# Shaping a nanobody against UPF0102 protein KT71_10337

An asparagine near the end of a helix, able both to donate and to accept hydrogen bonds, marks this site on UPF0102 protein KT71_10337. On one side lies an alanine-rich helical face, and on the other a loop carrying proline, cysteine and histidine.

Target sequence: MVSGDDFEARSAALLKSYGLRILDTQYRCKAGEIDIIACDEHHLLFVEVRARRHRSHGGAAASVNRAKQCRIARCAAYFLNRHPQWCHLPCRFDVIAWEPGCAGQSFEARWIQAAFIT

Starting nanobody: ELQLVESGGGLVQAGGSLTVSCAASGFTFSNLAGGWSRQAPGKERELVAGITAGGRIAYADTVKGRFTISRDNAKNTLYLQMNSLKPEDTAMYYCARAIFNPRSPRFIYYWGQGTQVTVSG

Computed backbone of the complex, before any changes:
């Protein structure tokens, strides 16, 4: 498996370690794709997983551009329209960004909750 | 901005009925989805009912046959009609709504403050 698939699996494991339930991974619809869909008792989470080859300096670790945000939002709408069992939860759009650690030997996760507001 | 007002809670005797509502103001274009959850003291928040834009509905097993979710798109209001109420239905009831604004193709979502339903008996 390529590195991108590895980080999605690691992100799902991270979310589970915080008590979230993974509902789907690599969810695709006509409008786009969502890397991870998860929930807890308070939110339905749509999660974008990103990996960087170099550590970010001083800024946001993983901004998602407007076009990608729109595709994710449309795909989330498609998911909700087909799954009434999750419609009682407010939605949140998160990013999990993977960057090399300070020593550069391993990747570290930054979980950015509510990374973009729709 | 968008505001969510839950109302209709109160005290009711076991076997009685109550309707709670959730009105959204500030936006009137599209309702994507909505639903009700509840939380009793010391318990986790749980599904009660959900409805999609297309009208698909889900209920928790504990309320099927007794509760009915519905919506009025013209009034931008979500309802939960609760019949044959039991003391176990005592909880804070929360509305959640997802609204898709086609002019800004994004979700607008929100979470209400809750309305208390207390069933005695």
């Amino acid at each position: 498996m390529v590195s991108g698939d590895d980080f999605e699996a690691r992100s799902a494991a991270l979310l589970k370690s915080y008590g979230l339930r993974i509902l789907d991974t690599q969810y695709r619809c006509k409008a786009g794709e969502i890397d991870i869909i998860a929930c807890d008792e308070h939110h339905l989470l749509f999660v974008e997983v990103r990996a960087r080859r170099h550590r970010s300096h001083g800024g946001a670790a993983a901004s998602v551009n407007r076009a990608k945000q729109c595709r994710i939002a449309r795909c989330a709408a498609y998911f909700l329209n087909r799954h009434p069992q999750w419609c009682h939860l407010p939605c949140r759009f998160d990013v999990i960004a993977w960057e090399p650690g300070c020593a550069g030997q391993s990747f570290e996760a930054r979980w950015i909750q509510a990374a973009f507001i729709t | 901005e968008l505001q969510l007002v839950e109302s209709g809670g109160g005290l009711v005797q076991a076997g009685g009925s109550l309707t709670v509502s959730c009105a959204a103001s500030g936006f009137t274009f599209s309702n994507l989805a909505g639903g009700w959850s509840r939380q009793a003291p010391g318990k986790e928040r749980e599904l009660v009912a959900g409805i999609t834009a297309g009208g698909r509905i889900a209920y928790a097993d504990t309320v099927k046959g007794r509760f009915t979710i519905s919506r009025d798109n013209a009034k931008n209001t979500l309802y939960l009609q609760m019949n044959s109420l039991k003391p176990e239905d005592t909880a804070m009831y929360y509305c959640a709504r997802a609204i898709f604004n086609p002019r800004s193709p994004r979700f607008i979502y929100y979470w209400g403050q809750g309305t208390q339903v207390t069933v005695s008996g």

Initially, the nanobody's CDR2 loop meets that asparagine, target Asn81, while CDR1 and CDR3 lie against the helix and its surroundings. Numbering is sequential along each chain. All structures here are generated by a model, and all binding effects are predicted by scoring them rather than measured. Each round modifies the incumbent, the best design so far.

## Round 1: Gly50Ser + Ile51Val + Thr52Gln

These CDR2 replacements are predicted to be severely damaging. In the incumbent, Gly50 and Ile51 graze target Pro84 and Cys87, while Thr52 rests on target Asn81 and Pro84. The variant cannot be placed reliably. Crowding at 50 or 52 is plausible, but no single replacement can be blamed.

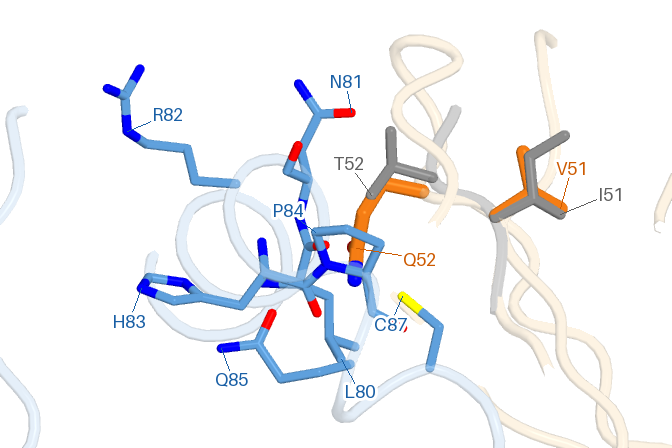
Thr52Gln and Ile51Val overlaid on the earlier pose near target Asn81 and Pro84, with old side chains gray, new ones orange and target residues blue. Dashes in these pictures mark polar contacts in a single prediction; the discussion ignores those that don't recur across predictions.

## Round 2: Gly50Trp

Predicted affinity falls steeply with Gly50Trp. Again no trustworthy pose emerges. Glycine sits at the edge of the target loop, where there is probably no room for an indole ring.

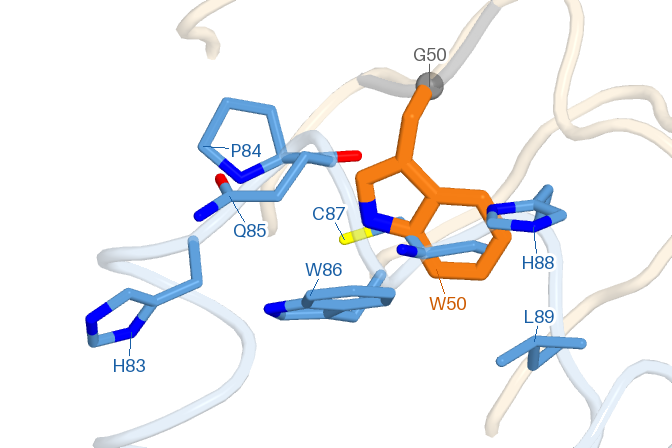
Gly50Trp overlaid on the earlier pose near target Pro84, Cys87 and His88.

## Round 3: Gly54Ser

Gly54Ser is predicted to be advantageous and is carried forward. This CDR2 position keeps its backbone hydrogen bond to target Asn81, and the new hydroxyl adds another, which likely explains the gain. Elsewhere, binder Phe107 now pairs backbone to backbone with target Thr118.

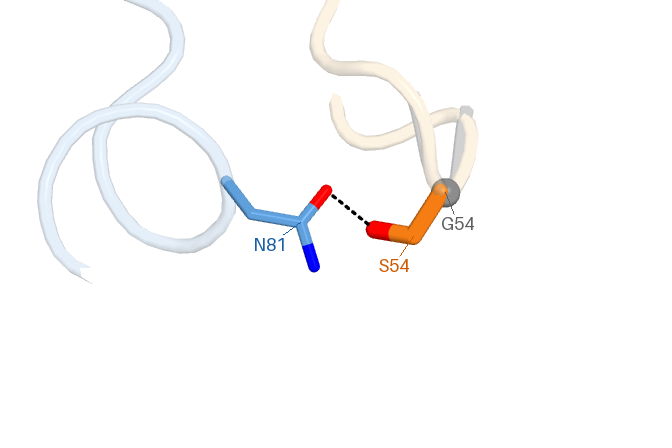
Gly54Ser beside target Asn81.

## Round 4: Thr52Ser + Phe107Leu + Tyr109His

This combination is predicted to be tolerated, without displacing the incumbent. Ser52 still bonds to the backbone of target Asn81 but leaves Pro84. In CDR3, Leu107 retains nonpolar contact with target Leu80 and Phe93, while His109 stays against Pro90 and Cys91 without tyrosine's hydrogen bonds. The smaller residues seem to preserve enough packing.

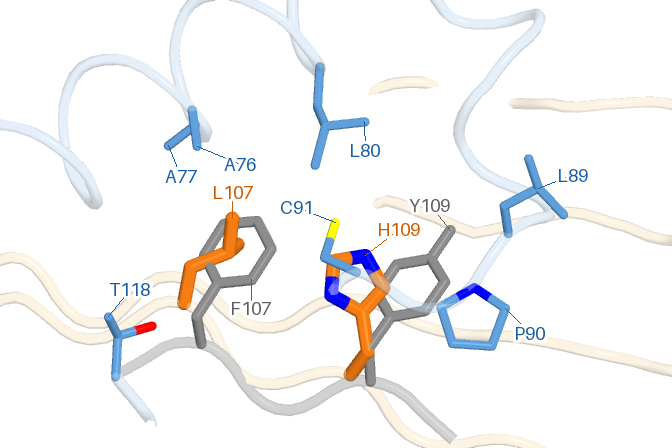
Phe107Leu and Tyr109His near target Leu80, Pro90 and Cys91.

## Round 5: Ala33Val + Ala53Lys

Predicted affinity rises, and both replacements join the incumbent. In CDR1, Ala33 only brushes target Cys87, whereas valine packs against both Cys87 and Pro84. Neighbouring binder Leu32 also settles onto the helix. Lys53 keeps alanine's backbone bond to target Asn81, though binder Ser54 loses a bond there. Better packing may be responsible, but neither replacement is tested alone.

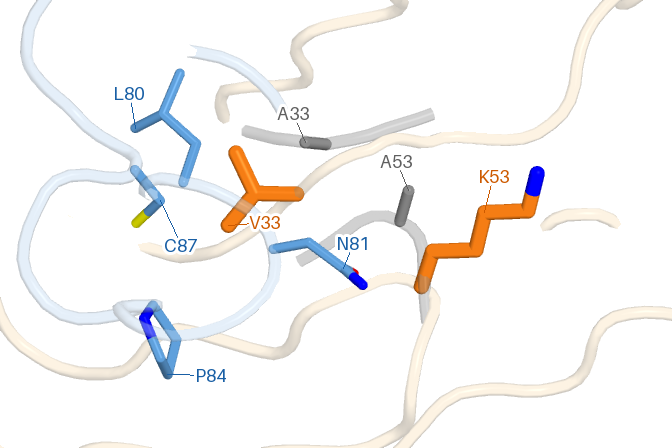
Ala33Val and Ala53Lys near target Asn81, Pro84 and Cys87.

## Round 6: Arg56Asn

Arg56Asn leaves predicted affinity about level, so arginine stays. Asparagine removes a positive charge from CDR2 near target Arg82, keeps contact with Pro84 and bonds to the Asn81 backbone. It also gives up packing on Arg82, so gains and losses may cancel.

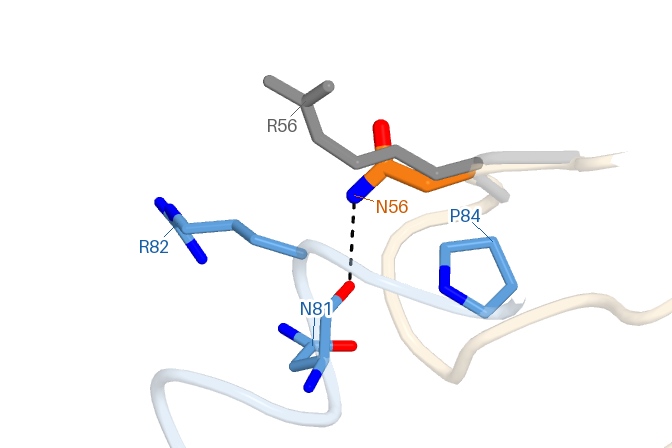
Arg56Asn beside target Asn81, Arg82 and Pro84.

## Round 7: Ser54Asn + Phe107Trp

This pair is far inferior by the score. Asn54 loses serine's hydrogen bonds to target Asn81. Phe107 covers a nonpolar target patch of Ala73, Ala76, Ala77, Leu80, Cys91 and Phe93, of which tryptophan reaches only Ala77 and Leu80. Either larger side chain could be a poor fit.

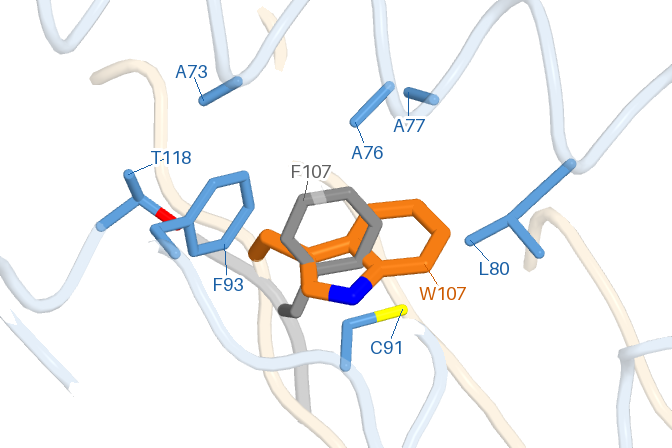
Phe107Trp among target Ala77, Leu80 and Phe93.

## Round 8: Gly35Arg + Arg56Ser

Predicted affinity is much lower with these replacements. Arg35, in CDR1, presses onto target Cys87 and His88, while binder Ser37 loses its contact with His88. Ser56 keeps target Pro84 but leaves Arg82. Because position 56 accepts asparagine, bulk at 35 is the likelier cause, though it is not isolated.

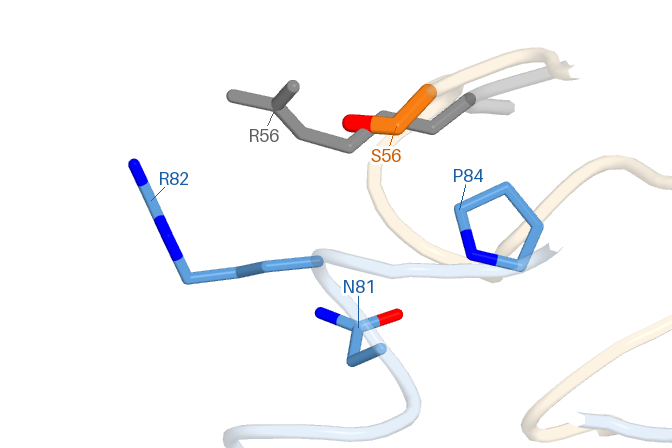
Arg56Ser beside target Arg82 and Pro84.

## Round 9: Phe100Ser

Phe100Ser is predicted to be strongly damaging. This CDR3 ring lies across target Ala73, Arg74 and Ala77, whereas serine finds no lasting contact. Binder Leu32 also comes off the helix, suggesting that the ring supports packing beyond its own.

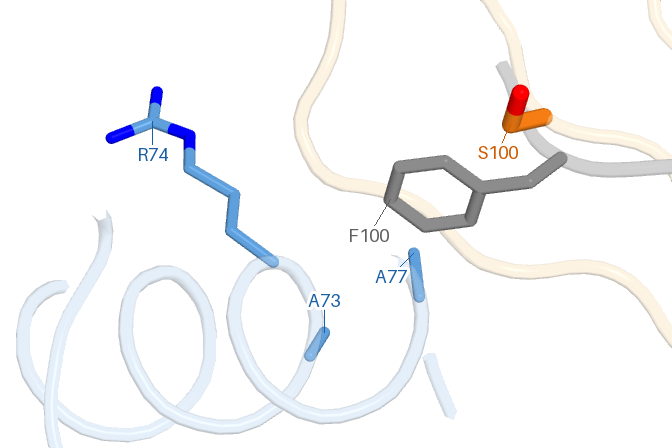
Phe100Ser facing target Ala73, Arg74 and Ala77.

## Round 10: Phe107Leu

By the score, Phe107Leu roughly ties with the incumbent, which stays. Leucine covers less of the target patch, keeping Leu80 and Cys91, while binder Pro105 gains contact with target Arg74. An aromatic ring appears dispensable at 107.

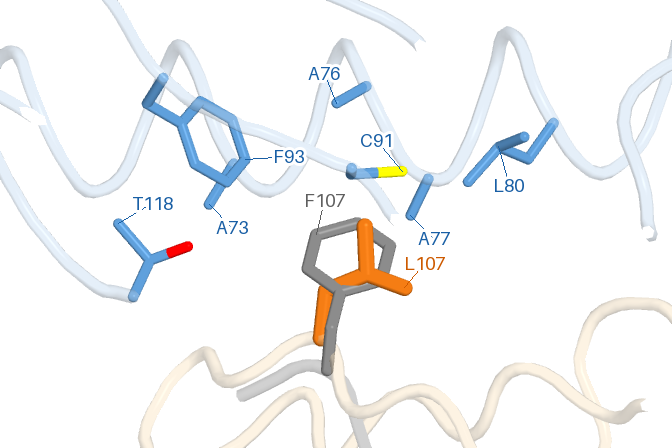
Phe107Leu among target Leu80, Cys91 and Phe93.

## Round 11: Phe107Asn

With Phe107Asn, predicted affinity falls sharply. Asparagine abandons the patch and merely skims target Ile117 and Thr118, and the binder shifts position. Since leucine is similar in size and tolerated, the likely problem is a polar amide facing a nonpolar surface.

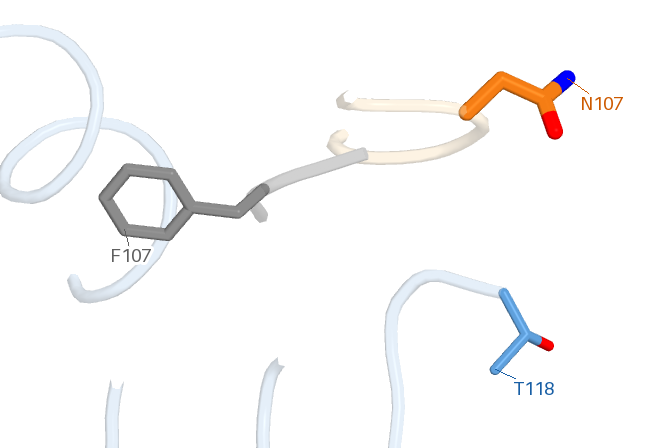
Phe107Asn near target Thr118, with the old binder overlaid on the new pose.

## Round 12: Phe107Leu + Tyr109His

Together these are predicted to be tolerated, and the incumbent is unchanged. Leu107 again touches target Leu80 and Cys91. His109 preserves tyrosine's packing on target Pro90 and Cys91, bonding to the backbone of Leu89 instead of Cys91. Histidine apparently serves as a smaller polar ring.

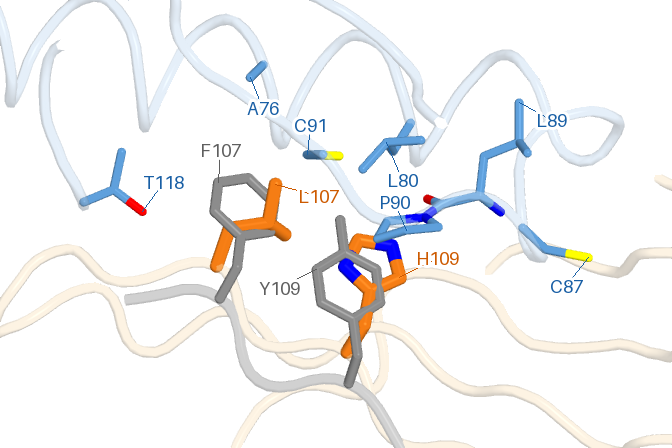
Phe107Leu and Tyr109His near target Leu80, Leu89, Pro90 and Cys91.

## Round 13: Leu32Ser + Arg56Glu

The score places this pair far below the incumbent. Serine forfeits the packing of Leu32 on target Ala77, Leu80 and Asn81. Glu56 could in principle attract target Arg82, yet it touches only Pro84 and forms no salt bridge. Lost CDR1 packing is a reasonable explanation, although glutamate may contribute.

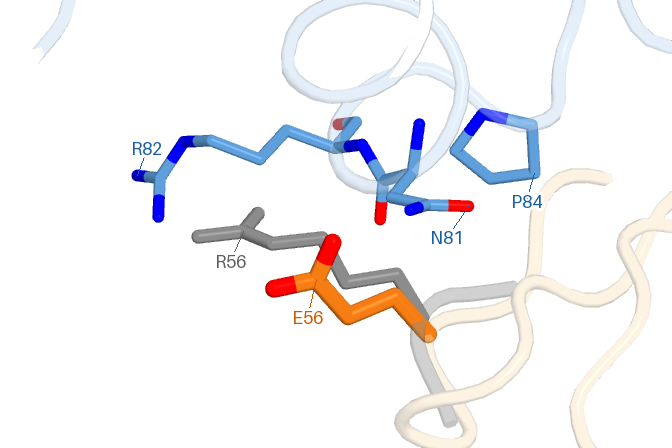
Arg56Glu beside target Arg82 and Pro84.

## Round 14: Thr52Trp

Thr52Trp gives much lower predicted affinity. Threonine nestles against target Asn81 and Pro84, bonding to the Asn81 backbone. The tryptophan variant has no dependable pose, so crowding and loss of the hydroxyl remain inferred causes.

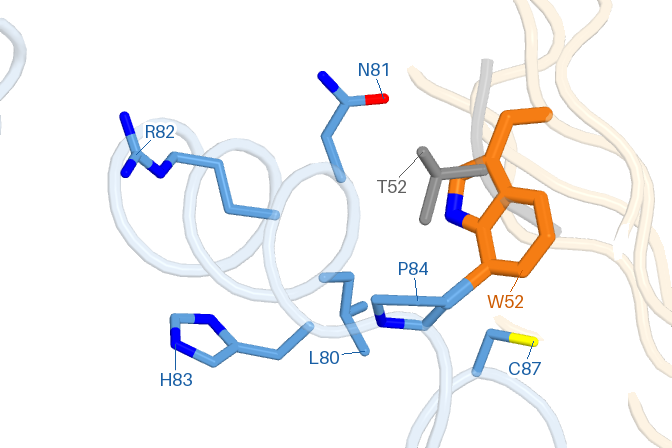
Thr52Trp near target Asn81 and Pro84.

## Round 15: Phe100Tyr + Tyr109Leu

These replacements are predicted to be highly damaging. Tyr100 touches the same target residues as phenylalanine, while Leu109 packs against target Leu89 and Pro90 but loses the bond to the Cys91 backbone. Binder Pro102 also loses its bond to target Arg74. Either the hydroxyl added at 100 or the polar ring removed at 109 could be responsible.

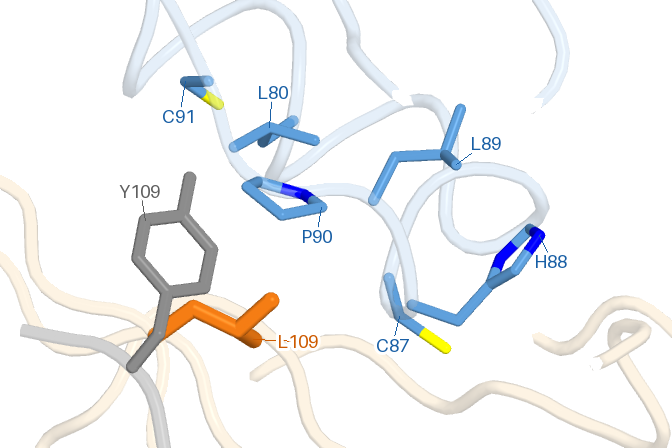
Tyr109Leu near target Leu89, Pro90 and Cys91.

## Round 16: Thr52Ser + Ser104Thr + Tyr109His

This variant is superior by the score and becomes the incumbent. Ser52 keeps threonine's contacts and adds a hydrogen bond to target Asn81, and binder Ser54 gains one too. In CDR3, Thr104 retains a backbone bond to target Arg66, while His109 rests on target Pro90 and bonds to the Cys91 backbone. The richer network around Asn81 may explain the gain, but credit cannot be assigned, and Thr52Ser and Tyr109His also occur in the neutral round 4.

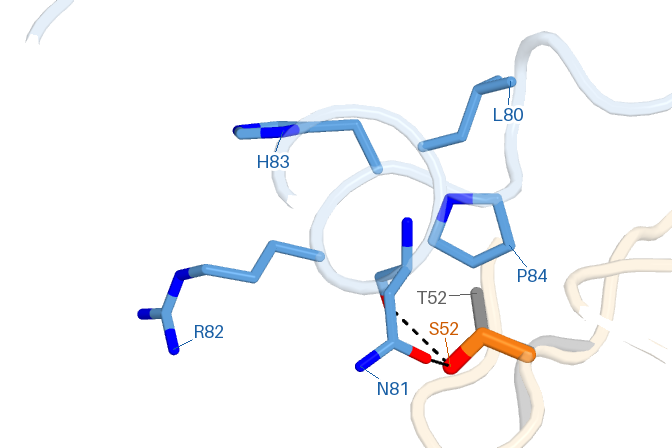
Thr52Ser beside target Asn81 and Pro84.

## Ala33Val + Thr52Ser + Ala53Lys + Gly54Ser + Ser104Thr + Tyr109His

The best design carries these six replacements. Its predicted affinity is far higher than that of the starting nanobody, and its interface is modelled with confidence.

Final sequence: ELQLVESGGGLVQAGGSLTVSCAASGFTFSNLVGGWSRQAPGKERELVAGISKSGRIAYADTVKGRFTISRDNAKNTLYLQMNSLKPEDTAMYYCARAIFNPRTPRFIHYWGQGTQVTVSG

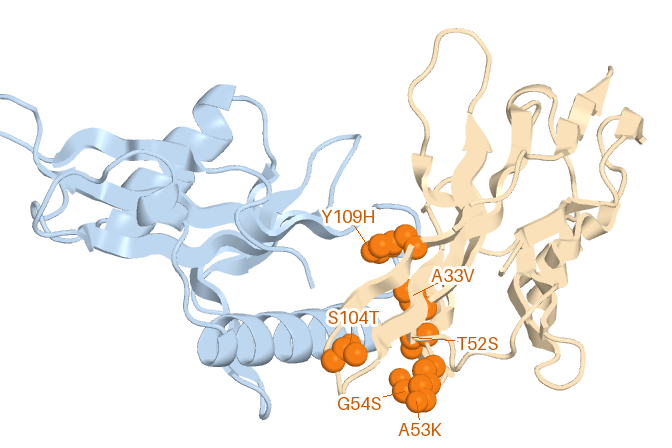
The final complex, with the target pale blue, the binder pale orange and side chains that differ from the start as orange spheres.

## What this target wants from a binder

Along the target helix, the predictions favor nonpolar binder side chains: phenylalanine at 100, phenylalanine or leucine at 107, and probably leucine at 32. Around target Asn81, they favor small hydroxyl-bearing residues, with serine at binder position 54 and serine or threonine at 52. Against the target loop, the favored designs place valine at 33 and a hydrogen-bonding ring, histidine or tyrosine, at 109. Position 56 accepts arginine or asparagine.

The predictions argue against small polar residues at 100 and 107, and against tryptophan at 50 or 52. Arginine at 35, asparagine at 54, tryptophan at 107 and leucine at 109 also deserve caution, although each is seen only alongside another replacement.